Fitting a nanobody to protein O67189

Our starting design is a 120-residue nanobody with no reliably predicted position on its target, the protein with UniProt accession O67189. Every structure and binding outcome here is computed, and none is measured.

The target: METTIFQFQKTFFTKPPKERVFVLHGEEQYLIRTFLSKLKEKYGENYTVLWGDEISEEEFYTALSETSIFGGSKEKAVVIYNFGDFLKKLGRKKKEKERLIKVLRNVKSNYVFIVYDAKLQKQELSSEPLKSVASFGGIVVANRLSKERIKQLVLKKFKEKGINVENDALEYLLQLTGYNLMELKLEVEKLIDYASEKKILTLDEVKRVAFSVSENVNVFEFVDLLLLKDYEKALKVLDSLISFGIHPLQIMKILSSYALKLYTLKRLEEKGEDLNKAMESVGIKNNFLKMKFKSYLKANSKEDLKNLILSLQRIDAFSKLYFQDTVQLLRDFLTSRLEREVVKNTSHGG

The starting nanobody: QLQLVETGGGLVKPGGSLRLSCVVSGFTFSDYEMHWVRQAPGKELEWVSDISRSGDYTYYEDSVKGRFTISTDNAKNTLYLQMSSLKPEDTAVYYCARDDLWEGSPFDYWGQGTQVTVSS

The two are predicted to dock like this:
């Protein structure tokens, strides 16, 4: 069976299902964490954790086995982390995978929860042993909470403390954290402490106090600086992104997407389209992003954007064709743009 | 012992009204956000409404705005859903649920539900 974690939590703790083996996965890891916390509370000493990268095959199969028949024995909750690593240890033989499936199918006394730290792809769910688990057990997905739900939760938390958050500050915070509730909880609590006497939070204050390790926010800062033609700062942020292990193709993808959207907006403006409506037509609905895109449109001509798009296409092609470092190609691009600015501003003596 | 008990469901004609109640015991009602959630036959759970722990903020799913009103009586530890202008698509089992998502307890307790049937 396949179900959502909210539906599963509702039924499991009131009228447990007949199935005994469940896969937990999804984008909203906070919900998986809270489900497991409640499970641990229910099972107490009968809550067992197995680490797939650390356990032997024998330990694994023993933990899934029948409980003791001696008086007072209760069902156990067996929680398995790093199951992918365990599968790698079984690895090479179809026979071992078939044995694993048989053992999982025949769990009768215990509950088994195979926990993933991300949302599984359709291909992964269609592969053994998970394909079989979907048949005799269950697949439970923790989907991301709605952006509106998360926004209202954050806003309520500030209001409970009597803190007025400017709308652009709130939107920035949500984008900074990628609507990640675990990060938001930490940053909101810091901001509440910061604003405890002042009772107001502005965009500039949130920018100074809030921090996120989200890949998207770091790339957004680079793209913002590049599109506003602050190439010196853009180079510094690029170096920081690479040192944090951000993949260069992700940088290229986001920058190209923004450049294409901006070029489209220039064309729609030429046709007389309302800018706000045009922005919504290319997927820009958030007020903070609308404000940023207006700034990008002021900083860049249609020709600037065309040349940017062509340069990005050239960087992508050279990276693939000549196996050149995408990061170095980006650095060379930014350095060339910075050098053009220096030449324009320099008095010429000959 | 922690309990949430919904009452007030029944059969009603389109355009009619019902008032659902959820009586709570085993915890301080005003320490949590309270929700109404419904499940129509063969469909997934659908959030309907919530009310902040202070009672100052109420929120509604778009299809029920202006027709449904959530409220509380803290002295009685009771959550209410006043439903009016009921439509056949409002037919569902209605649950009350406790939430403290911020503190790590999202929808941790639910009632058994009350059936609402809207039909001519």
């Amino acid at each position: 069976m396949e179900t959502t974690i909210f539906q599963f939590q509702k039924t499991f703790f009131t009228k447990p299902p007949k199935e005994r083996v469940f896969v937990l996965h999804g984008e909203e890891q906070y919900l998986i964490r809270t489900f497991l916390s409640k499970l641990k509370e229910k099972y107490g000493e009968n809550y067992t954790v197995l680490w797939g990268d650390e356990i032997s095959e024998e330990e694994f199969y023993t933990a899934l086995s029948e409980t003791s028949i001696f008086g007072g024995s209760k069902e156990k909750a067996v929680v398995i982390y790093n199951f992918g690593d365990f599968l790698k240890k079984l690895g090479r033989k179809k026979k071992e995978k078939e044995r694993l499936i048989k053992v999982l199918r025949n769990v009768k006394s215990n509950y088994v929860f195979i926990v993933y730290d991300a949302k599984l792809q359709k291909q992964e769910l269609s592969s053994e042993p998970l394909k079989s688990v979907a048949s005799f057990g269950g697949i439970v997905v923790a989907n991301r909470l709605s952006k509106e739900r998360i926004k209202q939760l954050v806003l309520k938390k500030f209001k409970e403390k009597g803190i007025n958050v400017e709308n652009d500050a709130l939107e920035y915070l949500l984008q900074l954290t990628g609507y990640n509730l675990m990060e938001l909880k930490l940053e909101v609590e810091k901001l509440i402490d910061y604003a405890s006497e002042k009772k107001i939070l502005t965009l500039d204050e949130v920018k100074r106090v809030a921090f996120s390790v989200s890949e998207n926010v770091n790339v957004f800062e680079f793209v913002d600086l590049l599109l506003l033609k602050d190439y010196e700062k853009a180079l510094k942020v690029l170096d920081s992104l690479i040192s944090f292990g951000i993949h260069p193709l992700q940088i290229m993808k986001i920058l190209s997407s923004y450049a294409l959207k901006l070029y489209t907006l220039k064309r729609l403006e030429e046709k007389g389209e309302d800018l706000n409506k045009a922005m919504e037509s290319v997927g820009i609905k958030n007020n903070f992003l609308k404000m940023k895109f207006k700034s990008y449109l002021k900083a860049n001509s249609k020709e600037d954007l065309k040349n940017l798009i062509l340069s990005l296409q050239r960087i992508d092609a050279f990276s693939k064709l000549y196996f050149q470092d995408t990061v170095q190609l980006l650095r060379d691009f930014l350095t060339s743009r910075l050098e053009r600015e220096v030449v324009k501003n320099t008095s010429h003596g000959g | 012992q922690l309990q949430l008990v919904e009452t007030g469901g029944g059969l009603v004609k389109p355009g009619g009204s019902l008032r659902l109640s959820c009586v709570v015991s085993g915890f301080t009602f005003s320490d949590y956000e309270m929700h109404w959630v419904r499940q129509a036959p063969g469909k997934e759970l659908e959030w309907v409404s919530d009310i902040s722990r202070s009672g100052d903020y109420t929120y509604y799913e778009d299809s029920v705005k202006g027709r449904f009103t959530i409220s509380t009586d803290n002295a009685k530890n009771t959550l209410y859903l006043q439903m009016s202008s009921l439509k056949p698509e409002d037919t569902a089992v209605y649950y009350c649920a406790r939430d403290d998502l911020w503190e790590g307890s999202p929808f941790d307790y639910w009632g058994q539900g009350t059936q609402v049937t809207v039909s001519s």

Numbering runs sequentially along each chain, without an antibody scheme. All swaps are in the binder, and each round is compared with the incumbent, the best design so far.

Do H35A in CDR1 and D99E in CDR3 leave predicted binding increased, decreased or unchanged? Essentially unchanged. Removing a ring and lengthening an acidic side chain still gives no dependable pose, so there are no contacts to interpret. The starting design stays.

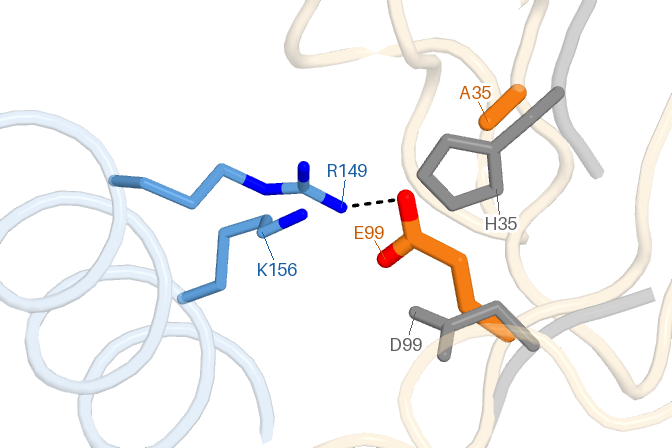
D99E and H35A with target R149 and K156; old side chains are gray, new ones orange and target residues blue. The close-ups each come from a single predicted structure, whose polar contacts are dashed; a bond that most other predictions lack is treated as absent in the text.

Gain, loss or no change from H35A with the CDR3 swaps L101W and W102Y? No real change is predicted. Aromatic rings offer broad packing surfaces, but this arrangement leaves the binder's position unresolved, and we keep none of it.

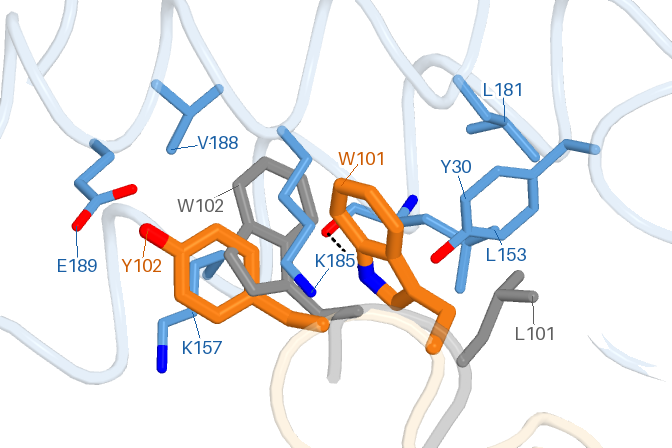
L101W and W102Y with target residues including Y30, L153, L181 and K185.

Do H35S and the CDR3 swap S105T leave affinity intact? Predicted affinity actually increases, and this variant becomes the incumbent. A pose emerges in which binder S35 grazes target R149, while T105 has no lasting partner. Such sparse contacts do not explain the gain, and neither swap can take sole credit.

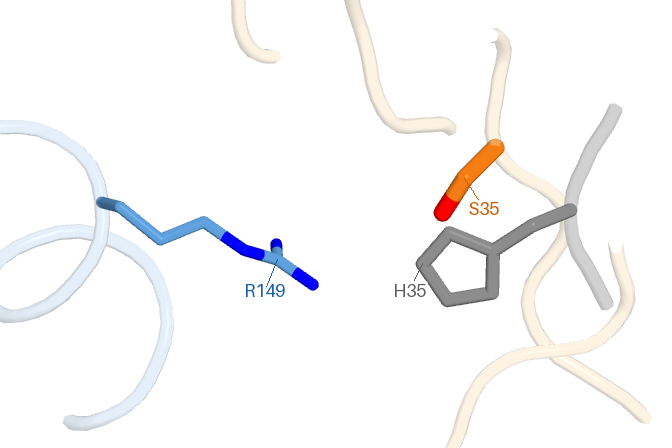
H35S beside target R149.

Is a variant with Y59W in CDR2, plus D99Y and L101V, a stronger binder? No, it is predicted to be far weaker. In the incumbent, Y59 rests against target Q152, and D99 forms a salt bridge with target R149. Binder L101 lies against target Y30 and L153, with a backbone hydrogen bond to the former. The variant has no trustworthy pose. Lost charge, a shorter hydrophobic side chain or crowding by larger rings could each contribute.

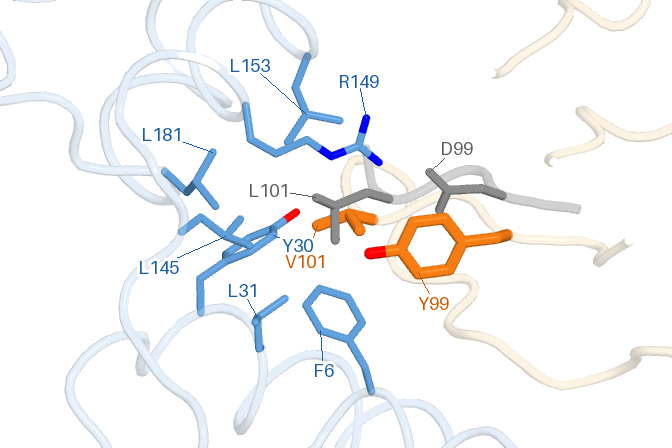
L101V and D99Y with target residues including Y30, R149 and L153.

How would you classify predicted binding after S35E, Y59L and L101M: increased, decreased or unchanged? Decreased. The pose is again uncertain, so the old contacts with target R149, Q152, Y30 and L153 cannot be traced. Glutamate may be too large for its site, or the tyrosine ring may be missed. The incumbent stands.

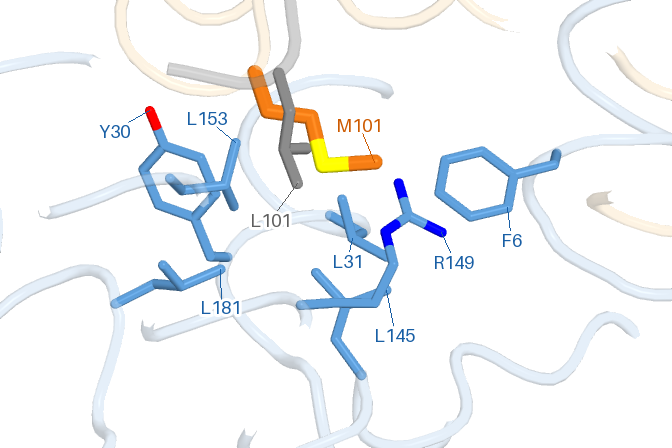
L101M with target residues including Y30, L145 and L153.

Gain, loss or no change when L101M comes with S35A instead? No appreciable change in the prediction. Binder A35 gives up the light touch on target R149. Methionine keeps the backbone bond to target Y30 and trades packing there for target F6, L31 and L145, while retaining L153. It seems tolerated, which points suspicion at the previous round's other swaps, but the incumbent remains.

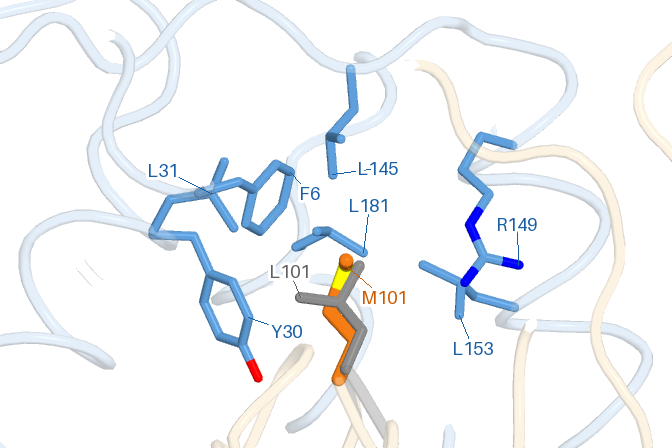
L101M with target residues including F6, L31, L145 and L153.

Do S35A, L101F and the framework swap E61A leave affinity intact? Computed affinity actually rises sharply, and all three enter the incumbent. Binder F101 preserves leucine's contacts and adds target L145 and L181, suggesting that a rigid ring fills this hydrophobic patch well. Neither alanine has a steady target partner. Elsewhere, binder D50 and Y59 gain packing against target K156, and Y95 against target K10, while D99 loses its bridge to target R149 and W102 leaves target V188. The ring is an appealing explanation, but this round does not isolate it.

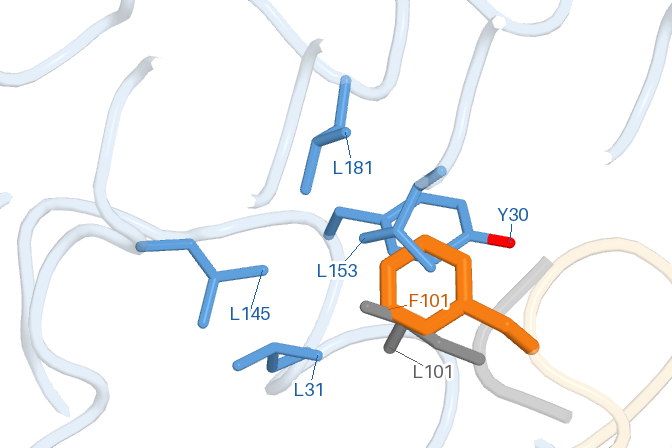
L101F among target Y30, L31, L145, L153 and L181.

Is the CDR2 variant Y57T a stronger binder? No, it is expected to bind about as well, and is not kept. Tyrosine leans on target K159, which the smaller threonine only brushes. Binder T105 and D108 pick up target T34 and K38 respectively, while D50 loses its packing against target K156. The ring appears dispensable.

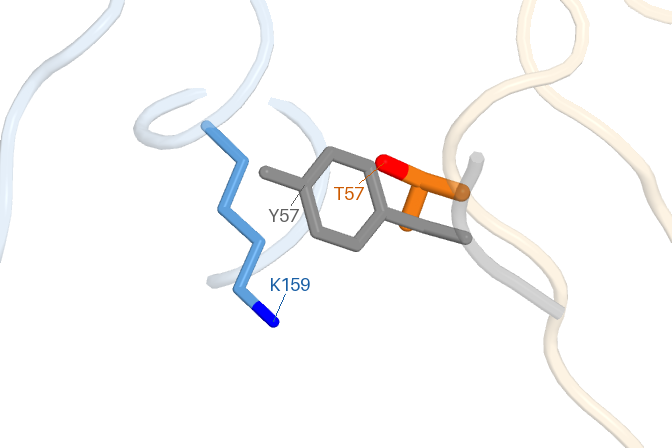
Y57T beside target K159.

With D31S in CDR1, D56E in CDR2 and T105R, is modelled binding increased, decreased or unchanged? Slightly decreased, so the incumbent holds. Binder positions 31 and 56 have no persistent contacts before or after. T105 sits against target K38, whereas arginine finds no stable partner, perhaps because the two positive charges repel. Binder F101 adds target L31, and D50 stops packing against target K156.

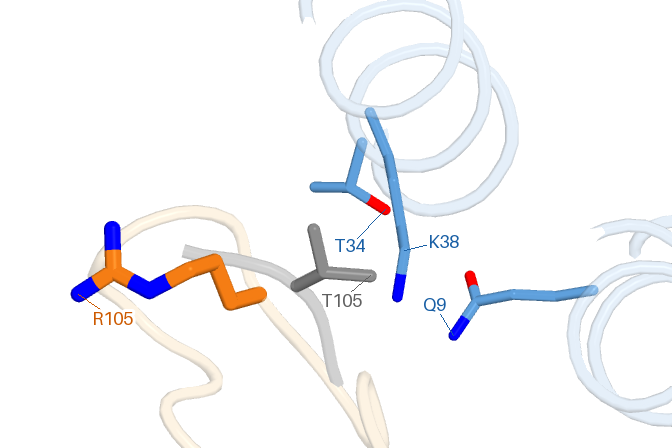
T105R with target Q9, T34 and K38.

Gain, loss or no change from Y57T together with T105I? A predicted gain, and both are carried forward. Binder T57 lies against target K159 and I105 against target K38, as their predecessors do, though D50 again loses packing against target K156. Since Y57T alone is neutral, isoleucine probably supplies the benefit, at least in this pairing. Its larger nonpolar surface may suit the hydrocarbon stem of lysine.

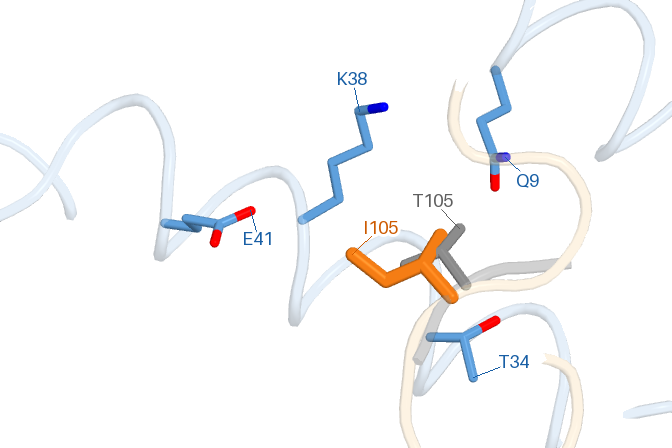
T105I with target Q9, T34, K38 and E41.

Do S52T in CDR2 and D100T in CDR3 leave affinity intact? Yes, predicted affinity is about the same, and neither is adopted. Position 100 has no steady partner either way. Binder T52, E33 and R53 gain contacts with target E160, and D50 regains packing against target K156. However, binder W102 leaves target L181, and E103 loses both its bridge to target K157 and its unfavorable closeness to target E189. These shifts may cancel.

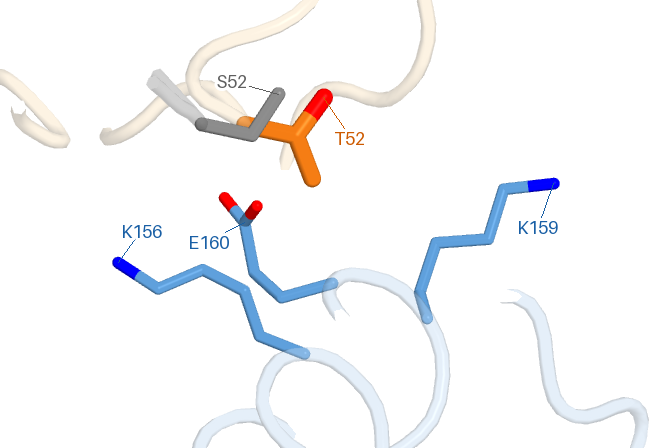
S52T with target K156, K159 and E160.

Is the variant with just D31S and D56E a stronger binder? No, it is modelled to bind about as well, so the incumbent stays. Neither position steadily engages the target before or after. This supports T105R as the likelier source of the earlier slight loss.

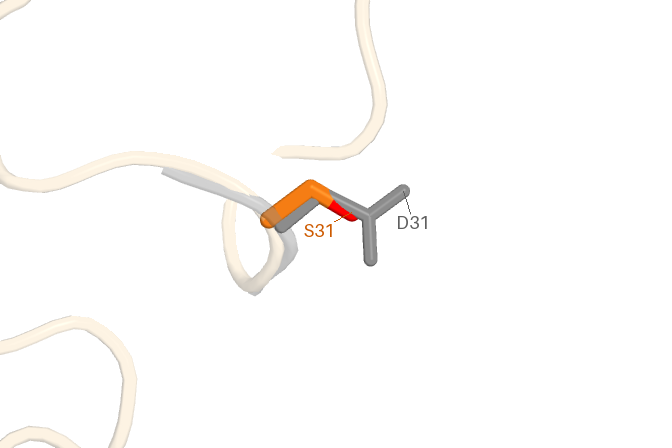
D31S, with no target residue close enough to draw.

Now combine D31S, D56E and D100T: is predicted binding increased, decreased or unchanged? Decreased, and we discard the set. None of these positions holds a lasting contact in either design. Yet binder I105 gains target Q9 and F13, P106 loses its backbone bond to target Q9 and its packing against target T34, and E103 is no longer near target E189. D100T may reshape CDR3 indirectly, but it is tolerated alongside S52T, so any cost seems to depend on context.

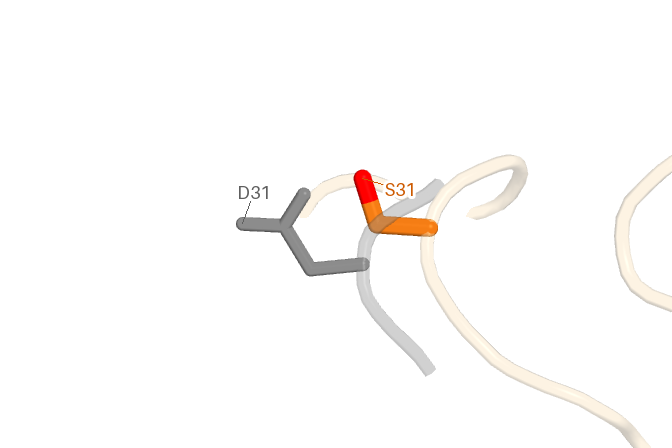
D31S, without any target residue in drawing range.

Gain, loss or no change from D31S, A61E and the CDR3 swap E103H? A large predicted loss. Binder E103 bridges to target K157 despite nearby E189, while histidine scarcely reaches that lysine. Binder W102 also loses its hydrogen bond to the target L153 backbone and its packing against target L181. The broken bridge is a plausible cause, but A61E may matter even without a steady contact. As glutamate returns there, so do the older pairings of binder D99 with target R149 and W102 with target V188.

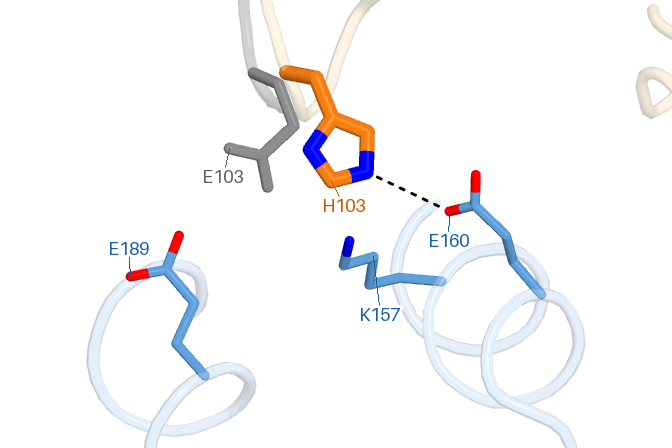
E103H with target K157, E160 and E189.

The best design overall therefore carries H35A, Y57T, E61A, L101F and S105I. It has a confidently modelled interface and is predicted to bind far better than the start.

Its sequence: QLQLVETGGGLVKPGGSLRLSCVVSGFTFSDYEMAWVRQAPGKELEWVSDISRSGDTTYYADSVKGRFTISTDNAKNTLYLQMSSLKPEDTAVYYCARDDFWEGIPFDYWGQGTQVTVSS

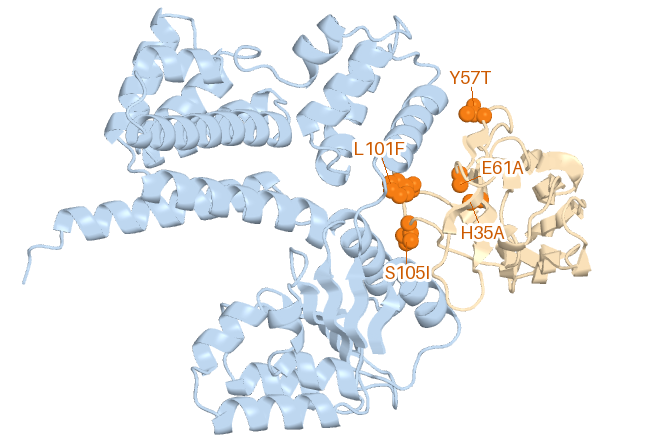
The whole final complex, with the target pale blue, the binder pale orange and side chains that differ from the start as orange spheres.

So what does this target want? The predictions favor an aromatic core in CDR3, with F101 against target Y30, L145, L153 and L181, and W102 packing and hydrogen bonding around target L153 and K185. They favor nonpolar I105 against target K38, with binder P106 and F107 meeting target F6 and Q9. The framework joins in, with L45 on target F6 and Q7, and W47 on target R149 and Q152.

Around that core, the favored design pairs opposite charges: binder E33 with target K156, D50 with target R149 and K156, R53 with target E160, and E103 with target K157. It keeps binder positions 35 and 61 small and tyrosine at 59, while threonine suffices at 57. The predictions caution against a positive charge at 105, a large acid at 35, replacing Y59, shrinking 101, and removing the acids at 99, 100 or 103, although each warning comes from swaps made in combination.